# Design review: a minibinder against 7-cyano-7-deazaguanine reductase

Target, NADPH-dependent 7-cyano-7-deazaguanine reductase from Gammaproteobacteria: MAETMDGLLLGKNTPVVDTYSPDLLFPIPRSQGRAAIGLDAKLPFYGADLWHAYEISWLNDRGLPQVRVGKFRIPFNSPNLVESKSFKLYLNSLNSTRYVSEEDVCEVIVRDVSAAAGARVYLELLTPDNYALAGGSLEGHCIDDIAVEISAGEPGGKTLKCGGAVVEERLYSHLLRSLCPVTGQPDWATVWIDYTGPEIDRASLLEYIVAYRNHQEFHEQCVERMFVDIFTQCSPARLQIQAFYTRRGGLDINPFRSTEADGQPLPRLNRQ

Starting binder, 80 residues: GNLTPEERYALEEMIAILQIRIELIQAFMAWQRRELQKFAEEGGADAAVQYRRVLRVYRKARALLGRVQAELRETQRRLQ

Structure prediction before any mutation:
Amino acid sequence: MAETMDGLLLGKNTPVVDTYSPDLLFPIPRSQGRAAIGLDAKLPFYGADLWHAYEISWLNDRGLPQVRVGKFRIPFNSPNLVESKSFKLYLNSLNSTRYVSEEDVCEVIVRDVSAAAGARVYLELLTPDNYALAGGSLEGHCIDDIAVEISAGEPGGKTLKCGGAVVEERLYSHLLRSLCPVTGQPDWATVWIDYTGPEIDRASLLEYIVAYRNHQEFHEQCVERMFVDIFTQCSPARLQIQAFYTRRGGLDINPFRSTEADGQPLPRLNRQ
Amino acid sequence: GNLTPEERYALEEMIAILQIRIELIQAFMAWQRRELQKFAEEGGADAAVQYRRVLRVYRKARALLGRVQAELRETQRRLQ
């Protein structure tokens, strides 16, 4: 995979022919991953998949390159998620195309990505200098210092232990890792969990999180699985989960799922 | 009729893009085949439902693969 992708286009001169290719966008039905975790038409969450695309580029009408960072929001209830490698290739397909205005580029990208997702996607284009791109830090307790053993199996909700007092707390871990189903390459993330409910045993939560290390699912599916497992095993009255995947290929992916329709995702972190 | 240098570069670029798309589709299909095997070995009513869902997705990807492969063959023909 990597040799083929790297070797095909490295070192080639840009051709004079328009390579704009919206058909590169590869939609993946959310229904398959949701069925695998026992979900059907009624979802126990709201949310969105938030993306930063750091390498959006096109040519203005005089041929001068333009560069922006794109902030995408793909609603949780779109029929499809968009496969991230194909998303990068799609965005690259714009690099040698002339557009009269930034508004035109934004409209083209929103149209194409919305068609692939099957729902309206939102896009904000930012200059590379924009302060909104500064990384933040998380509130709550980092649980990474707890000694746990790595499970040989798949992540399972039965690992989670909870009970006793109802608490409101925020926990996070930098140890989420999974494998891309398409490429087999690791995807690294910080995961943040904000809940009100029976207290979750932190060692069991860390054990559950590290069990993902060889699990093959897309970014969005991992967060939904975690949400369902915590929701089912711990019965929180309120639950919000966001993962912050490290940048790969100029893209970071930040799935956010919440019991609350008005839940607000957090901004990017320093490690992305 | 021979291609201009510009026309040749365009076709070569299109071939490269189509080859990348084929590789992505094939990798996705390989993942779906592993899922099909898993649910076939698991057995039972729930696994059978999941098997059929994965199979529908797999068939759509196979159809897409066929269309992209046909486009690649046509583009390669035009290059000659």

The site combines the target's N-terminal region, roughly L9 to D40, with patches around K85, P181 and F218. Helix 1 of the starting binder makes most of the contacts, many of them nonpolar, while helix 2 meets target F26, P29, Q32, A35 and D40. All structures and effects on binding here are computational predictions, not measurements.

Each mutant is built on and compared with the working design, meaning the best so far.

## 1. E35G

Introduced into the starting binder, E35G is predicted to be neutral for binding and is not kept. Glutamate and glycine at this helix 1 position both only graze target Q32, so the acid probably contributes little. Binder L24, F28 and W31 pick up packing against target F26, P29 and Q32, respectively, without a net benefit.

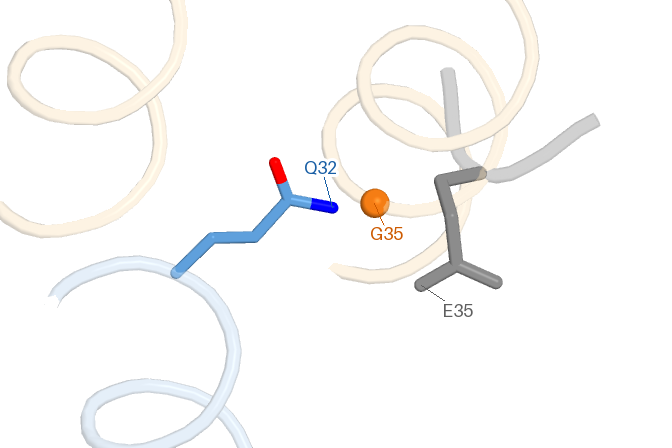
E35G beside target Q32, with the old side chain in gray, the new in orange and the target in blue. Only one of the repeated predictions is pictured each time, with dashes for its possible hydrogen bonds; only those that persist from model to model count as bonds in the text.

## 2. L64H

Following L64H, the target is expected to be bound less well than by the working design, so leucine stays. From helix 2 it rests against target F26, whereas the histidine mutant cannot be placed reliably. A polar imidazole is probably a poor substitute for leucine against that ring.

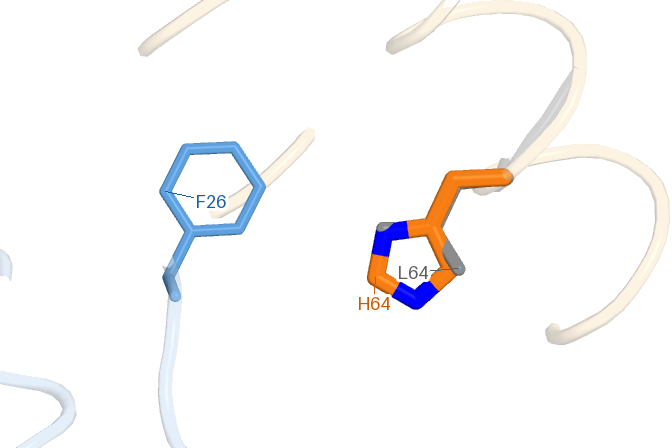
L64H laid onto the earlier design's pose, with target F26.

## 3. R53E

Relative to the working design, R53E gives a better predicted binder and is carried forward. The arginine, on helix 2, lies against target A35 and forms a salt bridge with D40. Glutamate instead hydrogen-bonds to target S31 and packs against S31 and Q32, and the binder shifts. The new seating appears to be worth more than the lost ion pair.

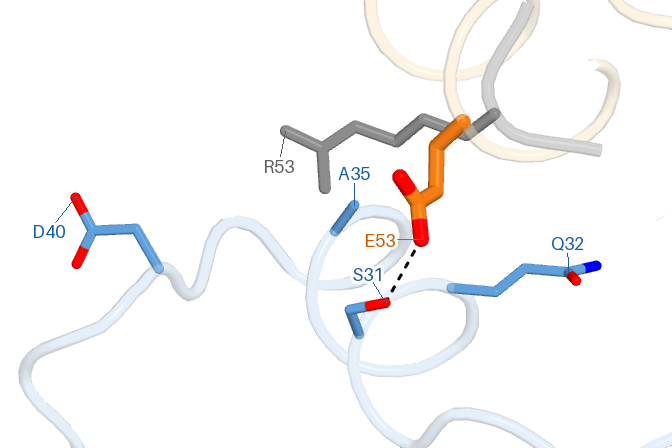
R53E with target S31, Q32, A35 and D40.

## 4. Q32L

In this binder, Q32L is a large setback for predicted binding and is dropped. The helix 1 glutamine hydrogen-bonds to the target's own Q32; with leucine, no dependable pose emerges. Leucine's side chain cannot make that bond, which suggests the polar pairing helps position the helix.

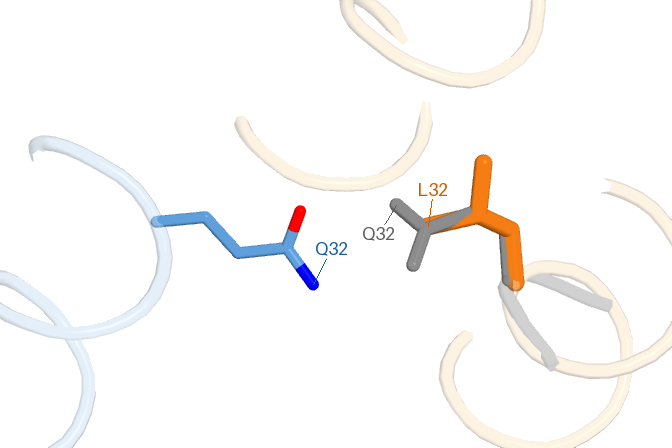
Q32L superposed on the earlier design's pose, with target Q32.

## 5. A27I

After A27I, the target is predicted to be bound about as well as before, and alanine remains. Isoleucine turns a glancing contact between helix 1 and target V182 into proper packing. There seems to be room for bulk here, but little reward.

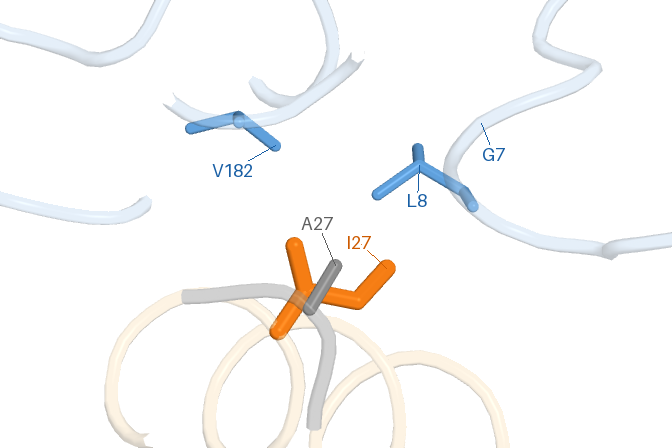
A27I with target G7, L8 and V182.

## 6. E12R

Compared with the working design, E12R yields an equivalent binder in the model and is not adopted. Neither side chain at this helix 1 position holds a steady contact with the target, which probably explains why reversing the charge matters so little.

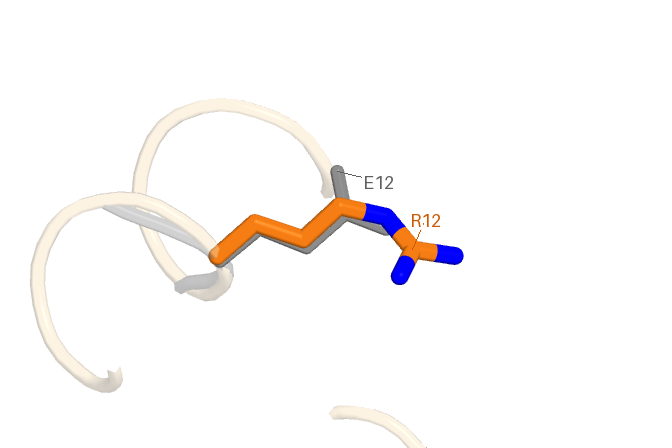
E12R with the old binder laid onto the new pose and no target residue near enough to draw.

## 7. R34T

R34T is computed to be a neutral change for binding, so arginine stays. Threonine gives up the hydrogen bond from helix 1 to the backbone of target P181 and finds no lasting partner. Meanwhile, binder Q50 gains a bond to the backbone of target A35, which may offset the loss.

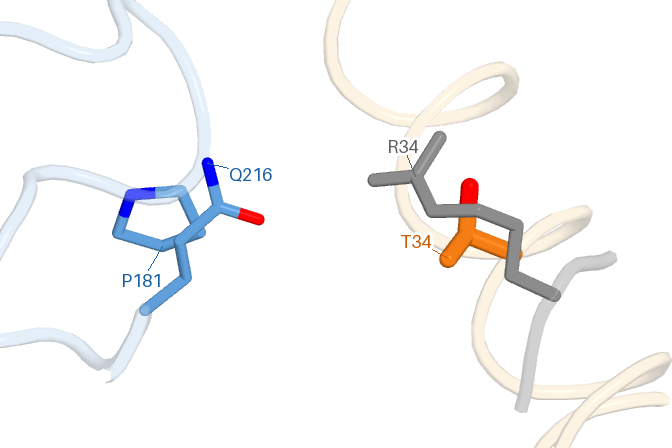
R34T with target P181 and Q216.

## 8. V54L

Following V54L, the target is expected to be bound far worse, and the edit is discarded. The helix 2 valine sits against target Q32, while the leucine mutant has no trustworthy placement. Both residues are hydrophobic, so the likely problem is fit: leucine reaches farther and branches differently.

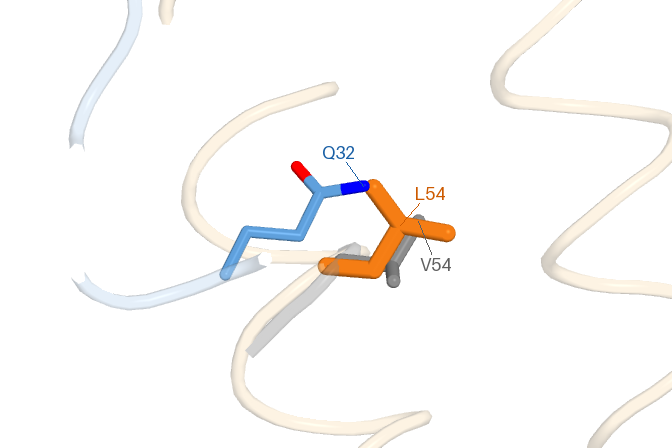
V54L laid onto the earlier design's pose, with target Q32.

## 9. L24G

Relative to the working design, L24G makes a far poorer predicted binder and is rejected. Binder L24, in the middle of helix 1, packs against target K85; without it, the pose becomes uncertain. Glycine removes the nonpolar side chain and also tends to loosen helices, and either effect could contribute.

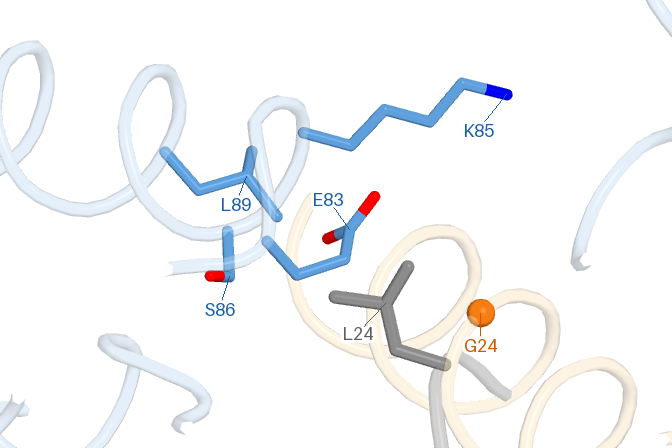
L24G with target E83, K85, S86 and L89.

## 10. E53K

Introduced here, E53K is a setback for modelled binding, so glutamate is retained. Lysine loses the hydrogen bond to target S31 and the packing against S31 and Q32. The binder moves, and its V57 comes away from target P29. Since arginine also ranks below glutamate, this helix 2 position seems to prefer a shorter hydrogen-bond acceptor to a long, positive side chain.

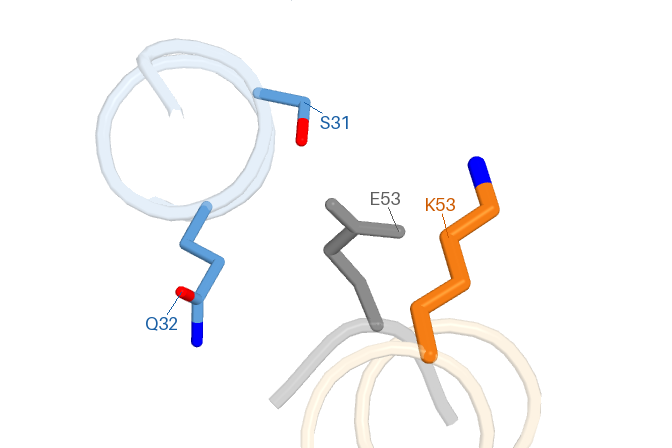
E53K with target S31 and Q32.

## 11. E13Q

With E13Q, the target is predicted to be bound far better, and this mutant becomes the working design. The helix 1 glutamate only brushes target V17 and T19. Glutamine hydrogen-bonds to the backbone of target V16, D18 and T19, and to the T19 side chain. Its amide can donate as well as accept hydrogen bonds, which likely suits this loop. Removing a negative charge near target D18 may also help.

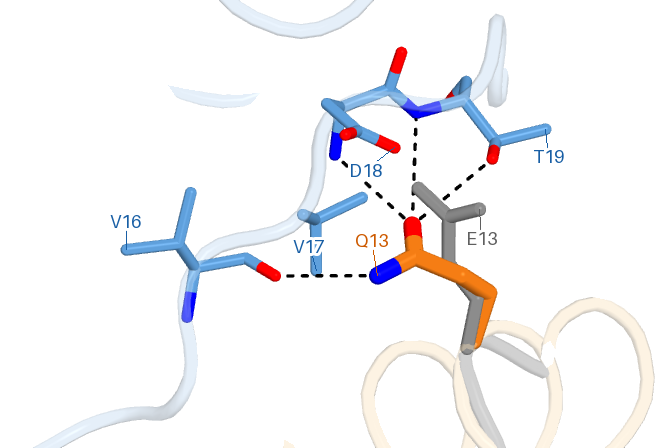
E13Q with target V16, V17, D18 and T19, the old binder laid onto the new pose.

## 12. I17V

Against the working design, I17V produces a better binder in the prediction and is kept. The smaller helix 1 residue still packs against target V17 and L24 but lets go of S21. Elsewhere, binder L24 gains contact with target F26, and binder Q50 bonds to the backbone of target A36. Trimming the side chain may let the helix settle more comfortably.

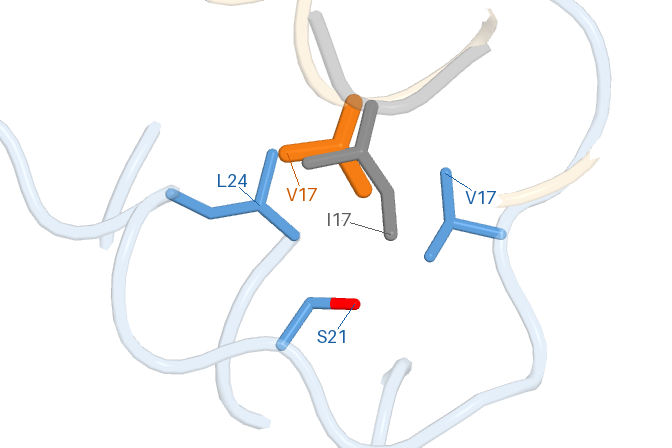
I17V with target V17, S21 and L24.

## 13. Y9F

In this binder, Y9F is neutral for predicted binding, and tyrosine stays. Removing the hydroxyl costs helix 1 a hydrogen bond to target D18 and leaves the ring skimming target T19. That bond appears dispensable.

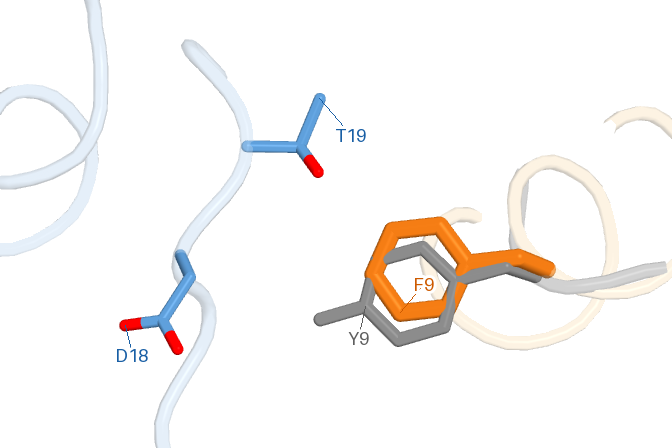
Y9F with target D18 and T19.

## 14. Q50A

Following Q50A, the target is expected to be bound better, and the edit joins the working design. The helix 2 glutamine bonds to the backbone of target A35 and A36 and packs against A36, whereas alanine hardly reaches either. On helix 1, however, I20 and A27 gain packing against target L89 and V182, respectively, and W31 bonds to the backbone of target Q216. The glutamine's local contacts may come at the expense of a better fit elsewhere.

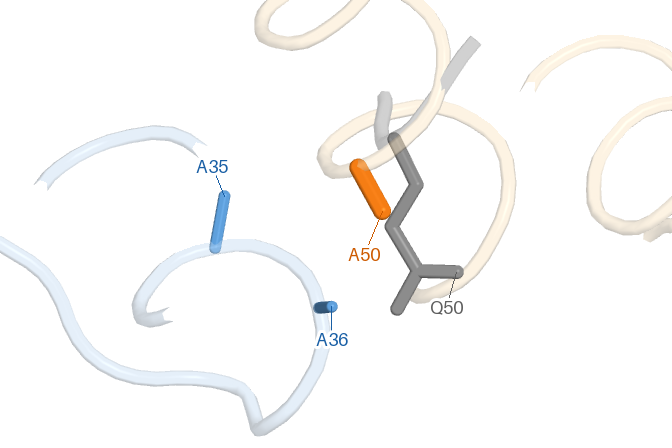
Q50A with target A35 and A36.

## 15. Y9K

Relative to the working design, Y9K makes an equivalent predicted binder and is not taken up. A salt bridge replaces the hydrogen bond to target D18, while binder E23 loses its packing against target L10. Tyrosine, phenylalanine and lysine all fare similarly, suggesting that little depends on how this position meets D18.

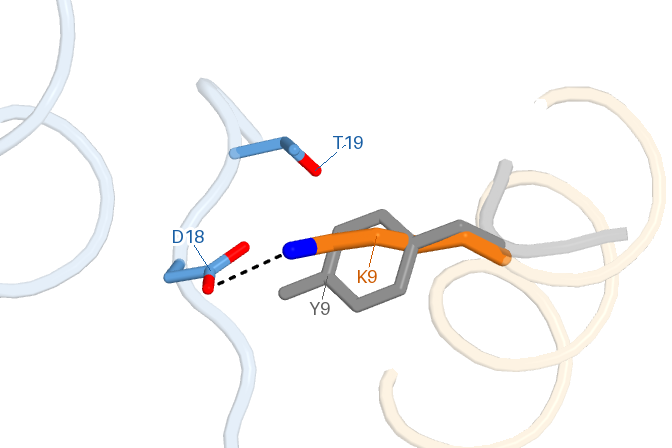
Y9K with target D18 and T19.

## 16. R56D

R56D is a setback for computed binding and is left out. The helix 2 arginine makes only faint contact with target S31, and aspartate has no steady partner. Binder E23 also loses target L10, and binder W31 loses its bond to the target Q216 backbone. The local contacts do not explain these distant losses; altered charge or aspartate's low helix propensity might.

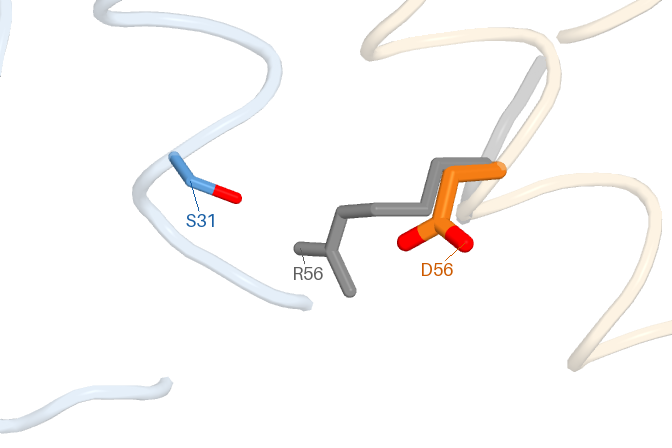
R56D with target S31.

## 17. I25Y

After I25Y, the target is predicted to be bound as well as by the working design, which keeps isoleucine. Both side chains pack from helix 1 against target F26, so an aromatic ring apparently adds nothing to the existing nonpolar contact.

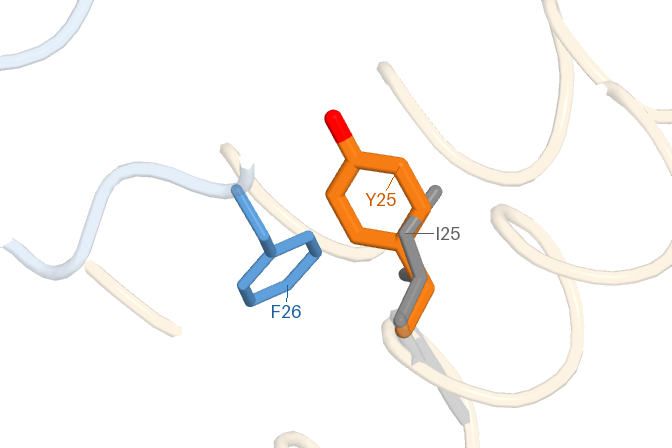
I25Y with target F26.

## The best design

The best design carries E13Q+I17V+Q50A+R53E. It is predicted to bind far better than the start, with a confidently modelled interface.

Its sequence: GNLTPEERYALEQMIAVLQIRIELIQAFMAWQRRELQKFAEEGGADAAVAYREVLRVYRKARALLGRVQAELRETQRRLQ

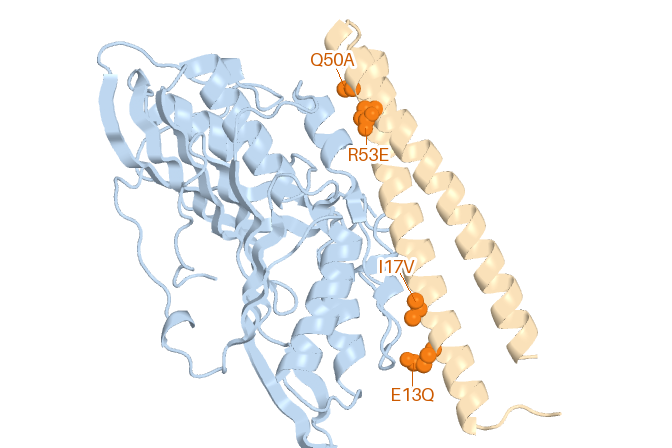
The final complex, with the target in pale blue, the binder in pale orange and the side chains of E13Q+I17V+Q50A+R53E as orange spheres.

## What this target wants from a binder

The predictions favor a nonpolar face on binder helix 1, flanked by amides: Q13 for the target's V16 to T19 loop, and Q32 for target Q32. Between them, they prefer valine to isoleucine at binder position 17, and leucine to glycine at 24, which in the final complex meets target L10 and F26. Binder I20, F28 and W31 extend this face, though no edit tests them.

On helix 2, the predictions favor a small residue at 50, glutamate at 53 to engage target S31, and compact valine at 54 against target Q32. Leucine is preferred to histidine at 64, although its contact with target F26 is absent from the final interface. Binder positions 9, 12, 25, 27, 34 and 35 tolerate the edits tried, without predicted gain.

The modelled results argue against an acid at binder position 13 or 56, glycine at 24, leucine at 32 or 54, and a long positive side chain at 53.